Ranking antibody variants against 8-oxo-dGTP diphosphatase

The target was 8-oxo-dGTP diphosphatase from Lactobacillaceae.

Target sequence: MSKIQVVGAIIIKDHKLLAAQRASNRVLGGYWEFPGGKIEPSETPEAAMSRELKEEFGAKATVFEKFSIDGIAELEFGEVILHCYYVRLDSNISKTIAHDELRWVTPDEALALDWAPSDVAVIKALAKTGFNYEY

Starting antibody Fv, with VH and VL each numbered sequentially: VH: EVQLVESGAEVKKPGSSVKVSCKASGRTFKYNIMHWVRQAPGQGLEWMGGIDLLRGKPYYAQKFQGRVTITADESTSTAYMELSSLRSEDTAVYYCAYQNLLTQSGMDVWGQGTTVTVSS VL: QSALTQPASVSGSLGQSVTISCTGTSSDVEGLVELSWYQQHPGKAPNLMIYEDERSPGVSNRFSGSKSGNTASLTISGLQAEDEADYYCSSSAKNGKQVFGGGTKLTVL

Backbone model:
């Protein structure tokens, strides 16, 4: 059974989470996700998180602690495992090459979005925190 | 083994409709996009449309908008493509093809193809 | 006319390398998102060879893909007789739509 390891960013500001809508021309286009991507061979999760935000948003970021709940999407031939990290953006977002919309959402607003299957468990657990993380 | 098995060949008259089925096995049905791709004799591949099986949402190529309907039945793991107002230029092999929504892949599993012949 | 342009044919000798190009010609395929390559032997369904920069399982490392801007390339090294086939690129377009290139016939001499 193969496992695909993915990182996702929990970006909180003023009690709102930055949710990202996958671009309509991507796999799972139109679904909402924690911005991120695959961990490359020999790459730490933190390095992957920084690299993905630079590639997708053109943004500098500080990666903080891992969120305690992983996202898991199980398939007959493998699984996708999502590791989410609290992230503070240290620069403006200068591009959005992988997403059609970015939205700052409250917990209730987040729960109303159509999240990608691997992200559902994470957002359900995270919404209970009230998006109160202090960097 | 992931498999897509299409319905049998069809001979149709101009102006009629055809409905091709594609039964899937070996992969969780709802975590895929089922694409429909046709190939006229001696011609290349032409994407007609597809259905996001997780949302139940179809997508259509502009050329076929209004003539094609793509549906699915999760209980039987079967997708359908119906093409109406058939013309002789719709004579082609019609493929269904799977794309996994959760792993990154292209159209990695294809049906055997259904030959549809439109003639008077 | 497809928004993805491929040469109609290419040829190469056994053991040589060939490259097949795929160029986006409209804004619908800008950036060649989800760019894929398919091989089709006569009378057979297409077979996925490469998705983005990854070979499909079981595909020889003689096949490699690259992309720069709106042009992608499939390179086949160490040509073998069984490589003689039609090759198609595909790209995702907005709103879940897909585009195939017109196809390239590879002849192995």
């Amino acid at each position: 059974m193969s496992k695909i390891q993915v990182v996702g960013a929990i970006i909180i500001k003023d009690h709102k989470l930055l949710a990202a809508q996958r671009a309509s021309n991507r796999v799972l286009g139109g679904y909402w996700e924690f911005p991120g991507g695959k961990i490359e061979p020999s790459e730490t999760p933190e390095a992957a998180m920084s690299r993905e935000l630079k590639e997708e948003f053109g943004a500098k970021a500080t990666v903080f602690e891992k969120f305690s709940i992983d996202g898991i999407a199980e398939l007959e031939f493998g699984e996708v495992i999502l590791h989410c990290y609290y992230v503070r953006l240290d620069s403006n977002i200068s591009k959005t090459i992988a997403h059609d919309e970015l939205r700052w959402v409250t917990p209730d607003e987040a729960l109303a979005l159509d999240w990608a299957p691997s992200d559902v468990a994470v957002i359900k657990a995270l919404a209970k925190t009230g998006f109160n993380y202090e960097y | 083994e992931v498999q897509l098995v299409e319905s049998g060949a069809e001979v149709k008259k101009p102006g009629s409709s055809v409905k091709v089925s594609c039964k899937a096995s070996g992969r969780t049905f709802k975590y895929n996009i089922m694409h429909w791709v046709r190939q006229a004799p001696g011609q290349g591949l032409e994407w007609m449309g597809g259905i996001d099986l997780l949302r139940g949402k179809p997508y259509y190529a502009q050329k076929f908008q209004g003539r094609v309907t793509i549906t699915a039945d999760e209980s039987t793991s079967t997708a359908y493509m119906e093409l109406s107002s058939l013309r002789s230029e719709d004579t082609a092999v019609y493929y269904c093809a799977y794309q996994n929504l959760l792993t990154q892949s292209g159209m990695d599993v294809w049906g055997q193809g259904t030959t549809v012949t439109v003639s008077s | 006319q497809s928004a993805l342009t491929q040469p109609a044919s290419v040829s190469g000798s056994l053991g040589q390398s060939v490259t097949i190009s795929c160029t986006g010609t409209s804004s619908d395929v800008e950036g060649l998102v989800e760019l894929s390559w398919y091989q089709q032997h006569p009378g057979k369904a297409p077979n996925l060879m490469i998705y983005e920069d990854e070979r499909s399982p079981g595909v020889s490392n003689r096949f490699s893909g690259s992309k720069s801007g709106n042009t992608a390339s499939l390179t086949i090294s160490g040509l073998q007789a069984e490589d003689e086939a039609d090759y198609y690129c595909s790209s995702s377009a907005k709103n879940g739509k897909q585009v195939f290139g017109g196809g390239t016939k590879l002849t192995v001499l």

All structures and outcomes here came from computed predictions of the interface, and none from measurement.

Trial 1 combined VH T28Y and Q104E with VL E34F and S92W, and scored below the parent, the best design so far and here the starting Fv. In the parent, VH T28 grazed target E76, VH Q104 lay against target K38, and VL E34 and S92 hydrogen-bonded to the target backbone at V27 and N25, respectively. Aromatic replacements may have disrupted those bonds, but the variant could not be placed reliably, and no single mutation could be blamed.

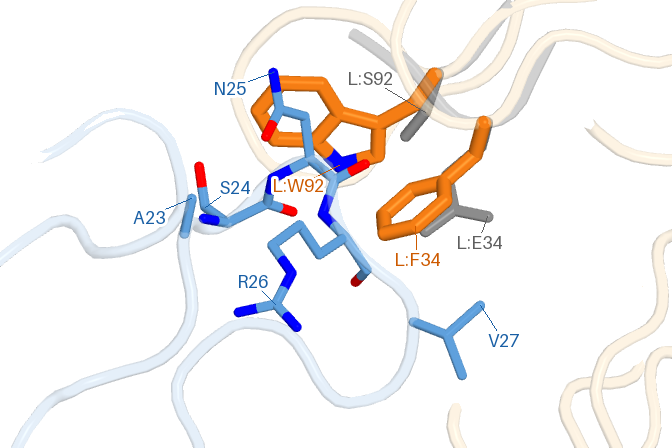
VL S92W and E34F overlaid on the parent's pose near target N25, R26 and V27, with old side chains gray, new ones orange and target residues blue. Only one of the repeated predictions is pictured each time, with dashes for its possible hydrogen bonds; some don't hold up in repeat predictions, and the text doesn't count them.

In trial 2, VH R55L was predicted to be harmful. The arginine had rested against target Y31 and hydrogen-bonded to it. A leucine side chain cannot form that bond, a possible cause, although the variant's position was too uncertain to check.

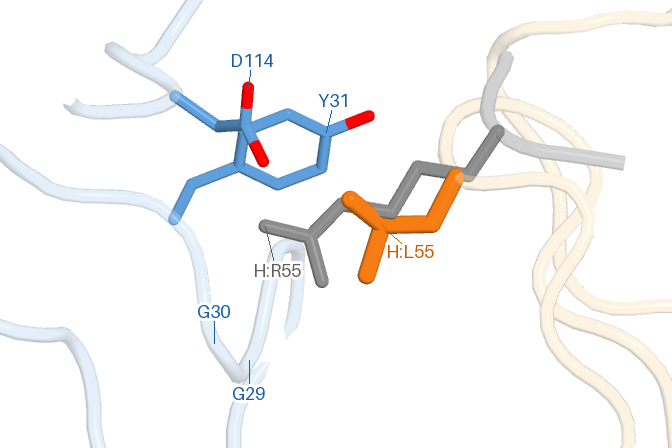
VH R55L beside target G30, Y31 and D114.

Trial 3 made VH T28I, L101V and T103I together with VL S92G, and was expected to reduce affinity. The original residues had met target E76 (only faintly), L28, I4 and N25, respectively. With no trustworthy model of the new complex, the effects could not be separated.

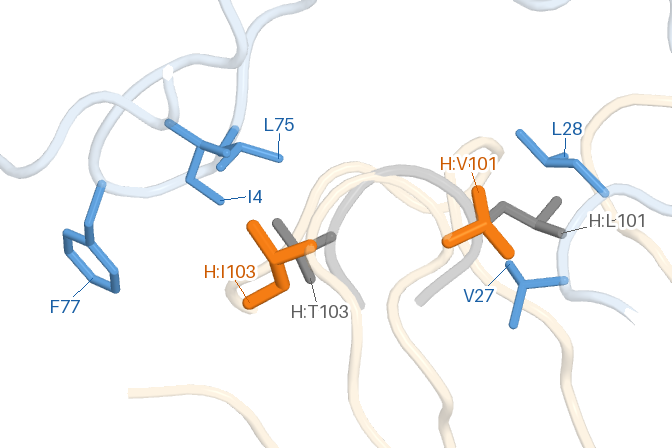
VH T103I and L101V near target I4, V27, L28 and F77.

VH R55N, in trial 4, scored below the parent and gave no dependable pose. Asparagine can form hydrogen bonds but is much shorter than arginine. Taken with the leucine result, this suggested that the contact with target Y31 depended on arginine's reach or its flat, charged tip.

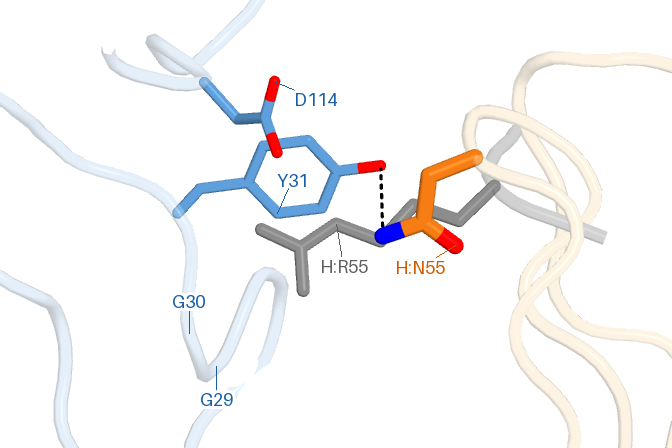
VH R55N beside target G30, Y31 and D114.

Trial 5 introduced VH R27Y, which was predicted to be harmful. The arginine had leaned on target F77. An aromatic ring might seem a natural partner for phenylalanine, but no convincing arrangement emerged to support that pairing.

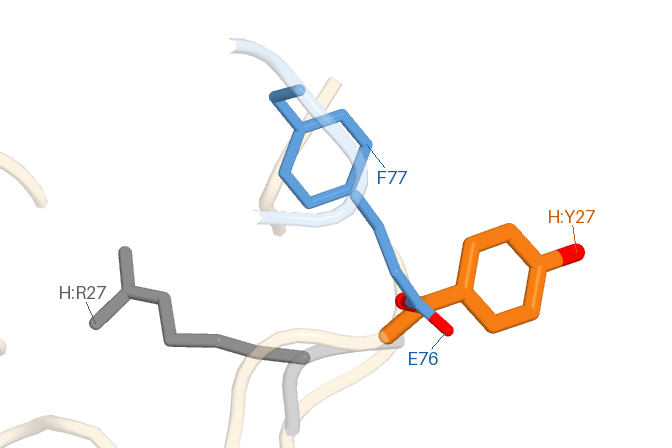
VH R27Y near target E76 and F77.

In trial 6, VH T28I alone scored below the parent. Threonine had only brushed target E76, and the isoleucine's contacts were unresolved. Exchanging a hydroxyl for hydrocarbon may have been unfavorable beside an acidic residue.

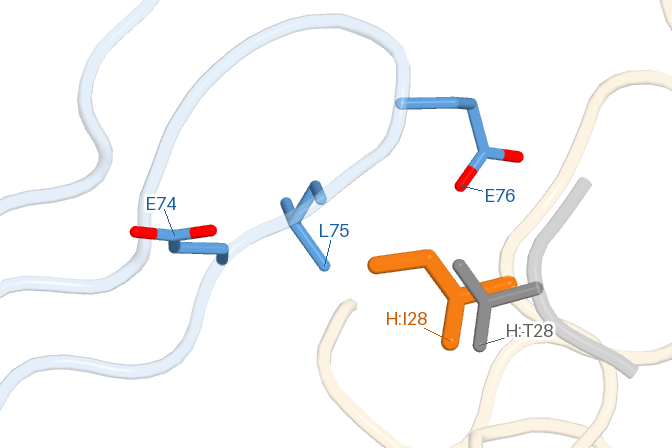
VH T28I near target E74, L75 and E76.

Trial 7 tested VH L54P, and the expected effect was reduced affinity. Leucine had made nonpolar contact with target Y31 and P117. Proline restricts the backbone and lacks an amide hydrogen, so it may have distorted CDR-H2, though the model was too uncertain to show this.

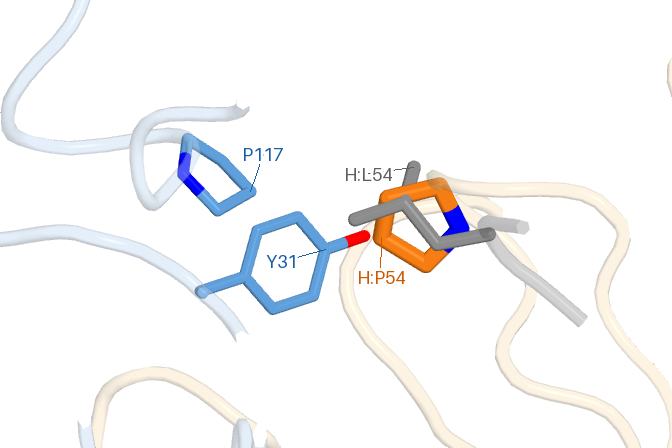
VH L54P near target Y31 and P117.

With VH R27Q, trial 8 scored below the parent. Glutamine is polar but shorter than arginine and uncharged, and it may have covered target F77 less well. Its placement could not be established, and the starting Fv remained the parent.

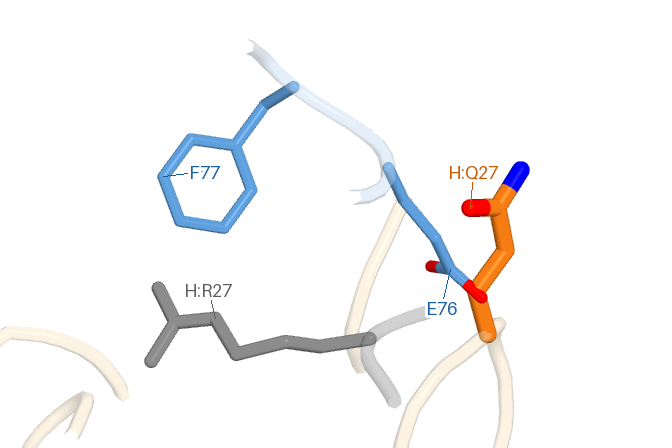
VH R27Q overlaid on the parent's pose near target E76 and F77.

In trial 9, VL S92G alone was predicted to be helpful. Serine had touched target N25 and hydrogen-bonded to its backbone, whereas glycine hardly reached it. Nearby, however, VL V33 gained contact with target R26. Removing the side chain may have let the VL loops settle against this target loop, outweighing the lost bond. The mutation had also been in trial 3, a reminder that a group's result need not hold for each member. VL S92G was carried forward.

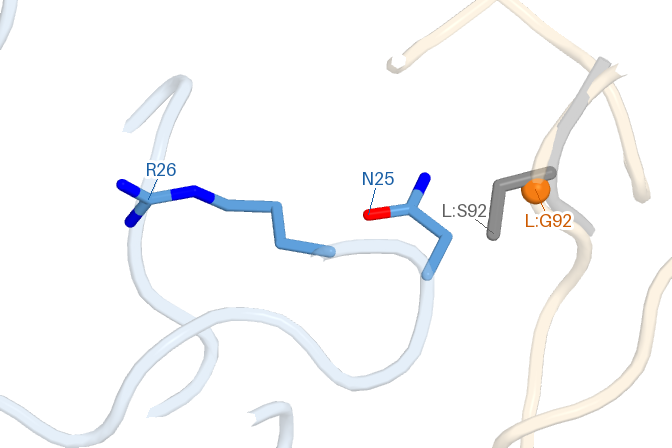
VL S92G beside target N25 and R26.

Trial 10 repeated VH R27Y on the new parent and scored below it. Here the arginine had lain against target E76. The tyrosine hydrogen-bonded to that residue through its own backbone, and VH L101 gained contact with target V27. These apparent gains did not explain the decline.

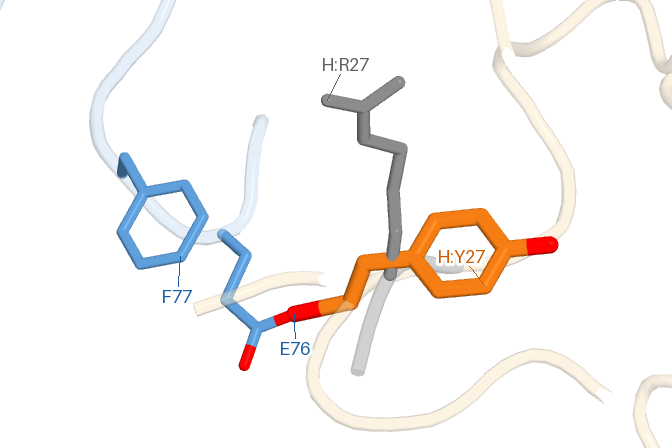
VH R27Y near target E76 and F77.

VH L101V, in trial 11, was predicted to be harmless, scoring about level with the parent. Leucine had contacted target L28, while valine touched both V27 and L28. This nonpolar patch seemed to accept either side chain, and the mutation was not kept.

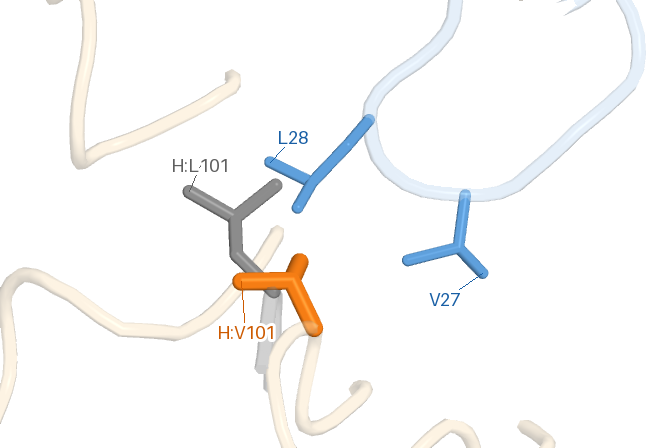
VH L101V beside target V27 and L28.

Trial 12 combined VH L54D, L101M and L102I with VL G96N, and was expected to enhance affinity. VH D54 traded leucine's contacts with target Y31 and P117 for a hydrogen bond to that tyrosine. The long, flexible VH M101 kept target L28 and also reached target Y31. VH I102 held on to target L75 and P117 and added A73 and V80, a hydrophobic group suited to a branched side chain. VL N96 preserved the backbone hydrogen bond with target S24 and used its amide to bond to the backbone of target G29.

Elsewhere, VH D52 gained packing and a hydrogen bond with target Y31, and VH Q104 bonded to target R22. Fuller engagement of the tyrosine plausibly helped, but no mutation could be credited individually. All four passed into the parent.

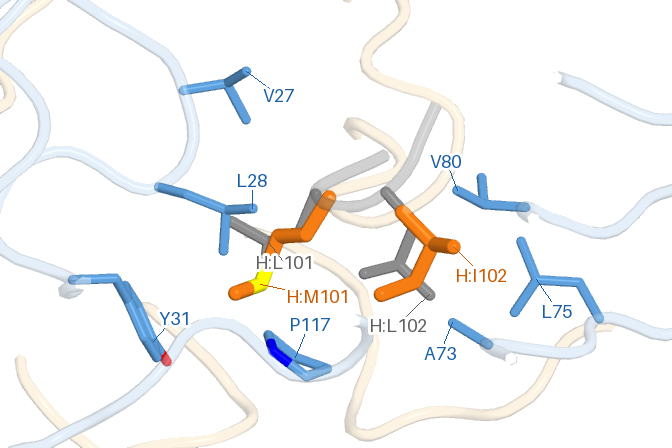
VH L102I and L101M among target L28, Y31, A73, L75, V80 and P117.

In trial 13, VH T103I scored above the parent. Threonine had contacted target I4, and isoleucine kept that contact while extending to target F77, G78 and E79. In CDR-H1, VH R27 came to rest on target F77, and VH T28 hydrogen-bonded to target E76 through both backbone and side chain. The larger nonpolar residue probably filled the space better and may have steadied the neighboring target loop. Like VL S92G, it had been part of trial 3, on a different parent. VH T103I was retained.

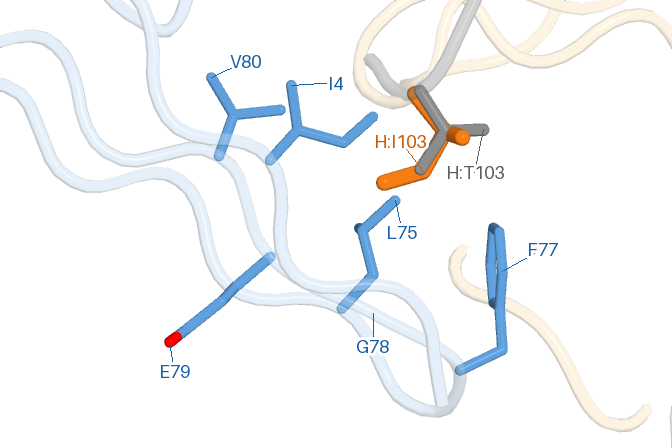
VH T103I near target I4, F77, G78 and E79.

Trial 14 brought together VH G26S, T28V and I102M with VL E34F, and was predicted to be very harmful. In the parent, VH G26 skimmed target E76, VH T28 bonded to it, and VH I102 sat in the hydrophobic patch around target L75. VL E34 lay along target R26 and V27, bonding to the latter's backbone. Valine and phenylalanine cannot supply side-chain hydrogen bonds, which may have contributed, but without a credible pose the cause stayed open.

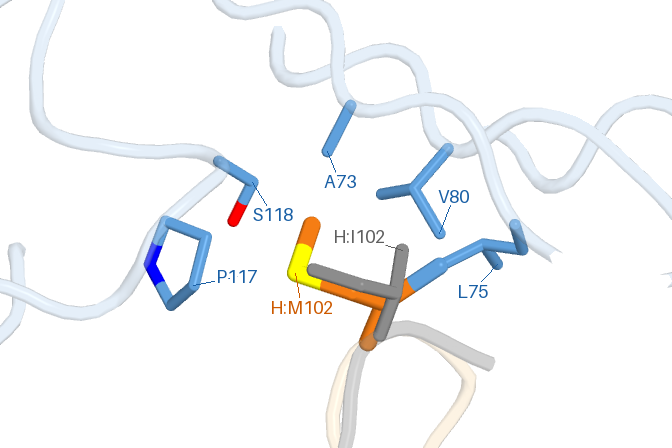
VH I102M near target A73, L75, V80 and P117.

VH R55S, in trial 15, scored far below the parent. Arginine had pressed against target Y31, whereas serine scarcely reached it, and the hydrogen bond from VH D54 to that tyrosine disappeared too. As with leucine and asparagine, a shorter, neutral residue seemed unable to stand in for arginine, which here may also have positioned its acidic neighbor.

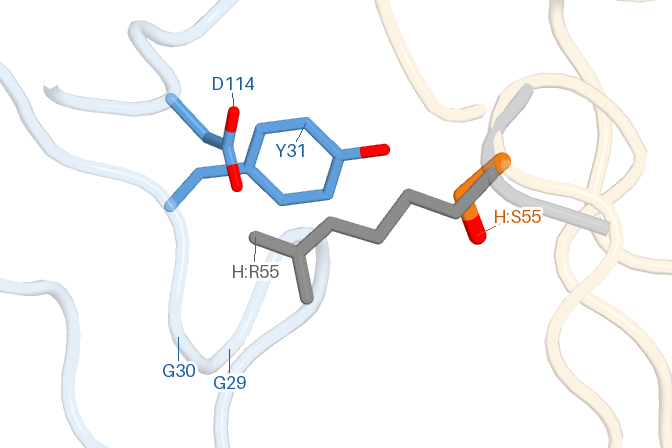
VH R55S beside target G30, Y31 and D114.

The best design overall came from trial 13 and carried VH L54D, L101M, L102I and T103I with VL S92G and G96N. It scored far above the starting Fv, and its interface was predicted with confidence.

Final design: VH: EVQLVESGAEVKKPGSSVKVSCKASGRTFKYNIMHWVRQAPGQGLEWMGGIDLDRGKPYYAQKFQGRVTITADESTSTAYMELSSLRSEDTAVYYCAYQNMIIQSGMDVWGQGTTVTVSS VL: QSALTQPASVSGSLGQSVTISCTGTSSDVEGLVELSWYQQHPGKAPNLMIYEDERSPGVSNRFSGSKSGNTASLTISGLQAEDEADYYCSSGAKNNKQVFGGGTKLTVL

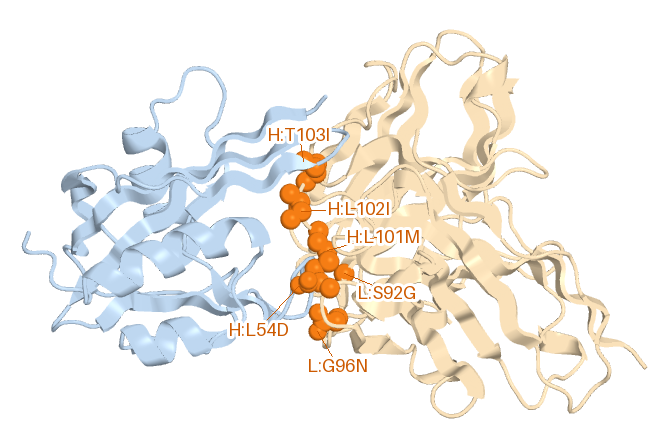
The whole final complex, with the target pale blue, the binder pale orange and side chains that differ from the start as orange spheres.

For this target, the predictions favored a nonpolar stretch in CDR-H3: VH M101 against target L28 and Y31, VH I102 against target A73, L75, V80 and P117, and VH I103 against target I4 and F77 through E79. Of these, only VH I103 showed a gain in isolation. Around target Y31, they favored hydrogen-bond acceptors at VH D52 and D54 beside the long VH R55. At target E76 and F77, they favored keeping arginine at VH 27 and the small, polar threonine at VH 28.

In VL, the preferred design had glycine at 92, polar E34 and N96 bonding to the target backbone between S24 and G29, and the acidic VL E54, never varied, in a salt bridge with target K38. The predictions argued against shorter, neutral residues at VH 55, tyrosine or glutamine at VH 27, isoleucine at VH 28 and proline at VH 54. Aromatics at VL 34 and 92 also looked unpromising, though they were tested only alongside other mutations.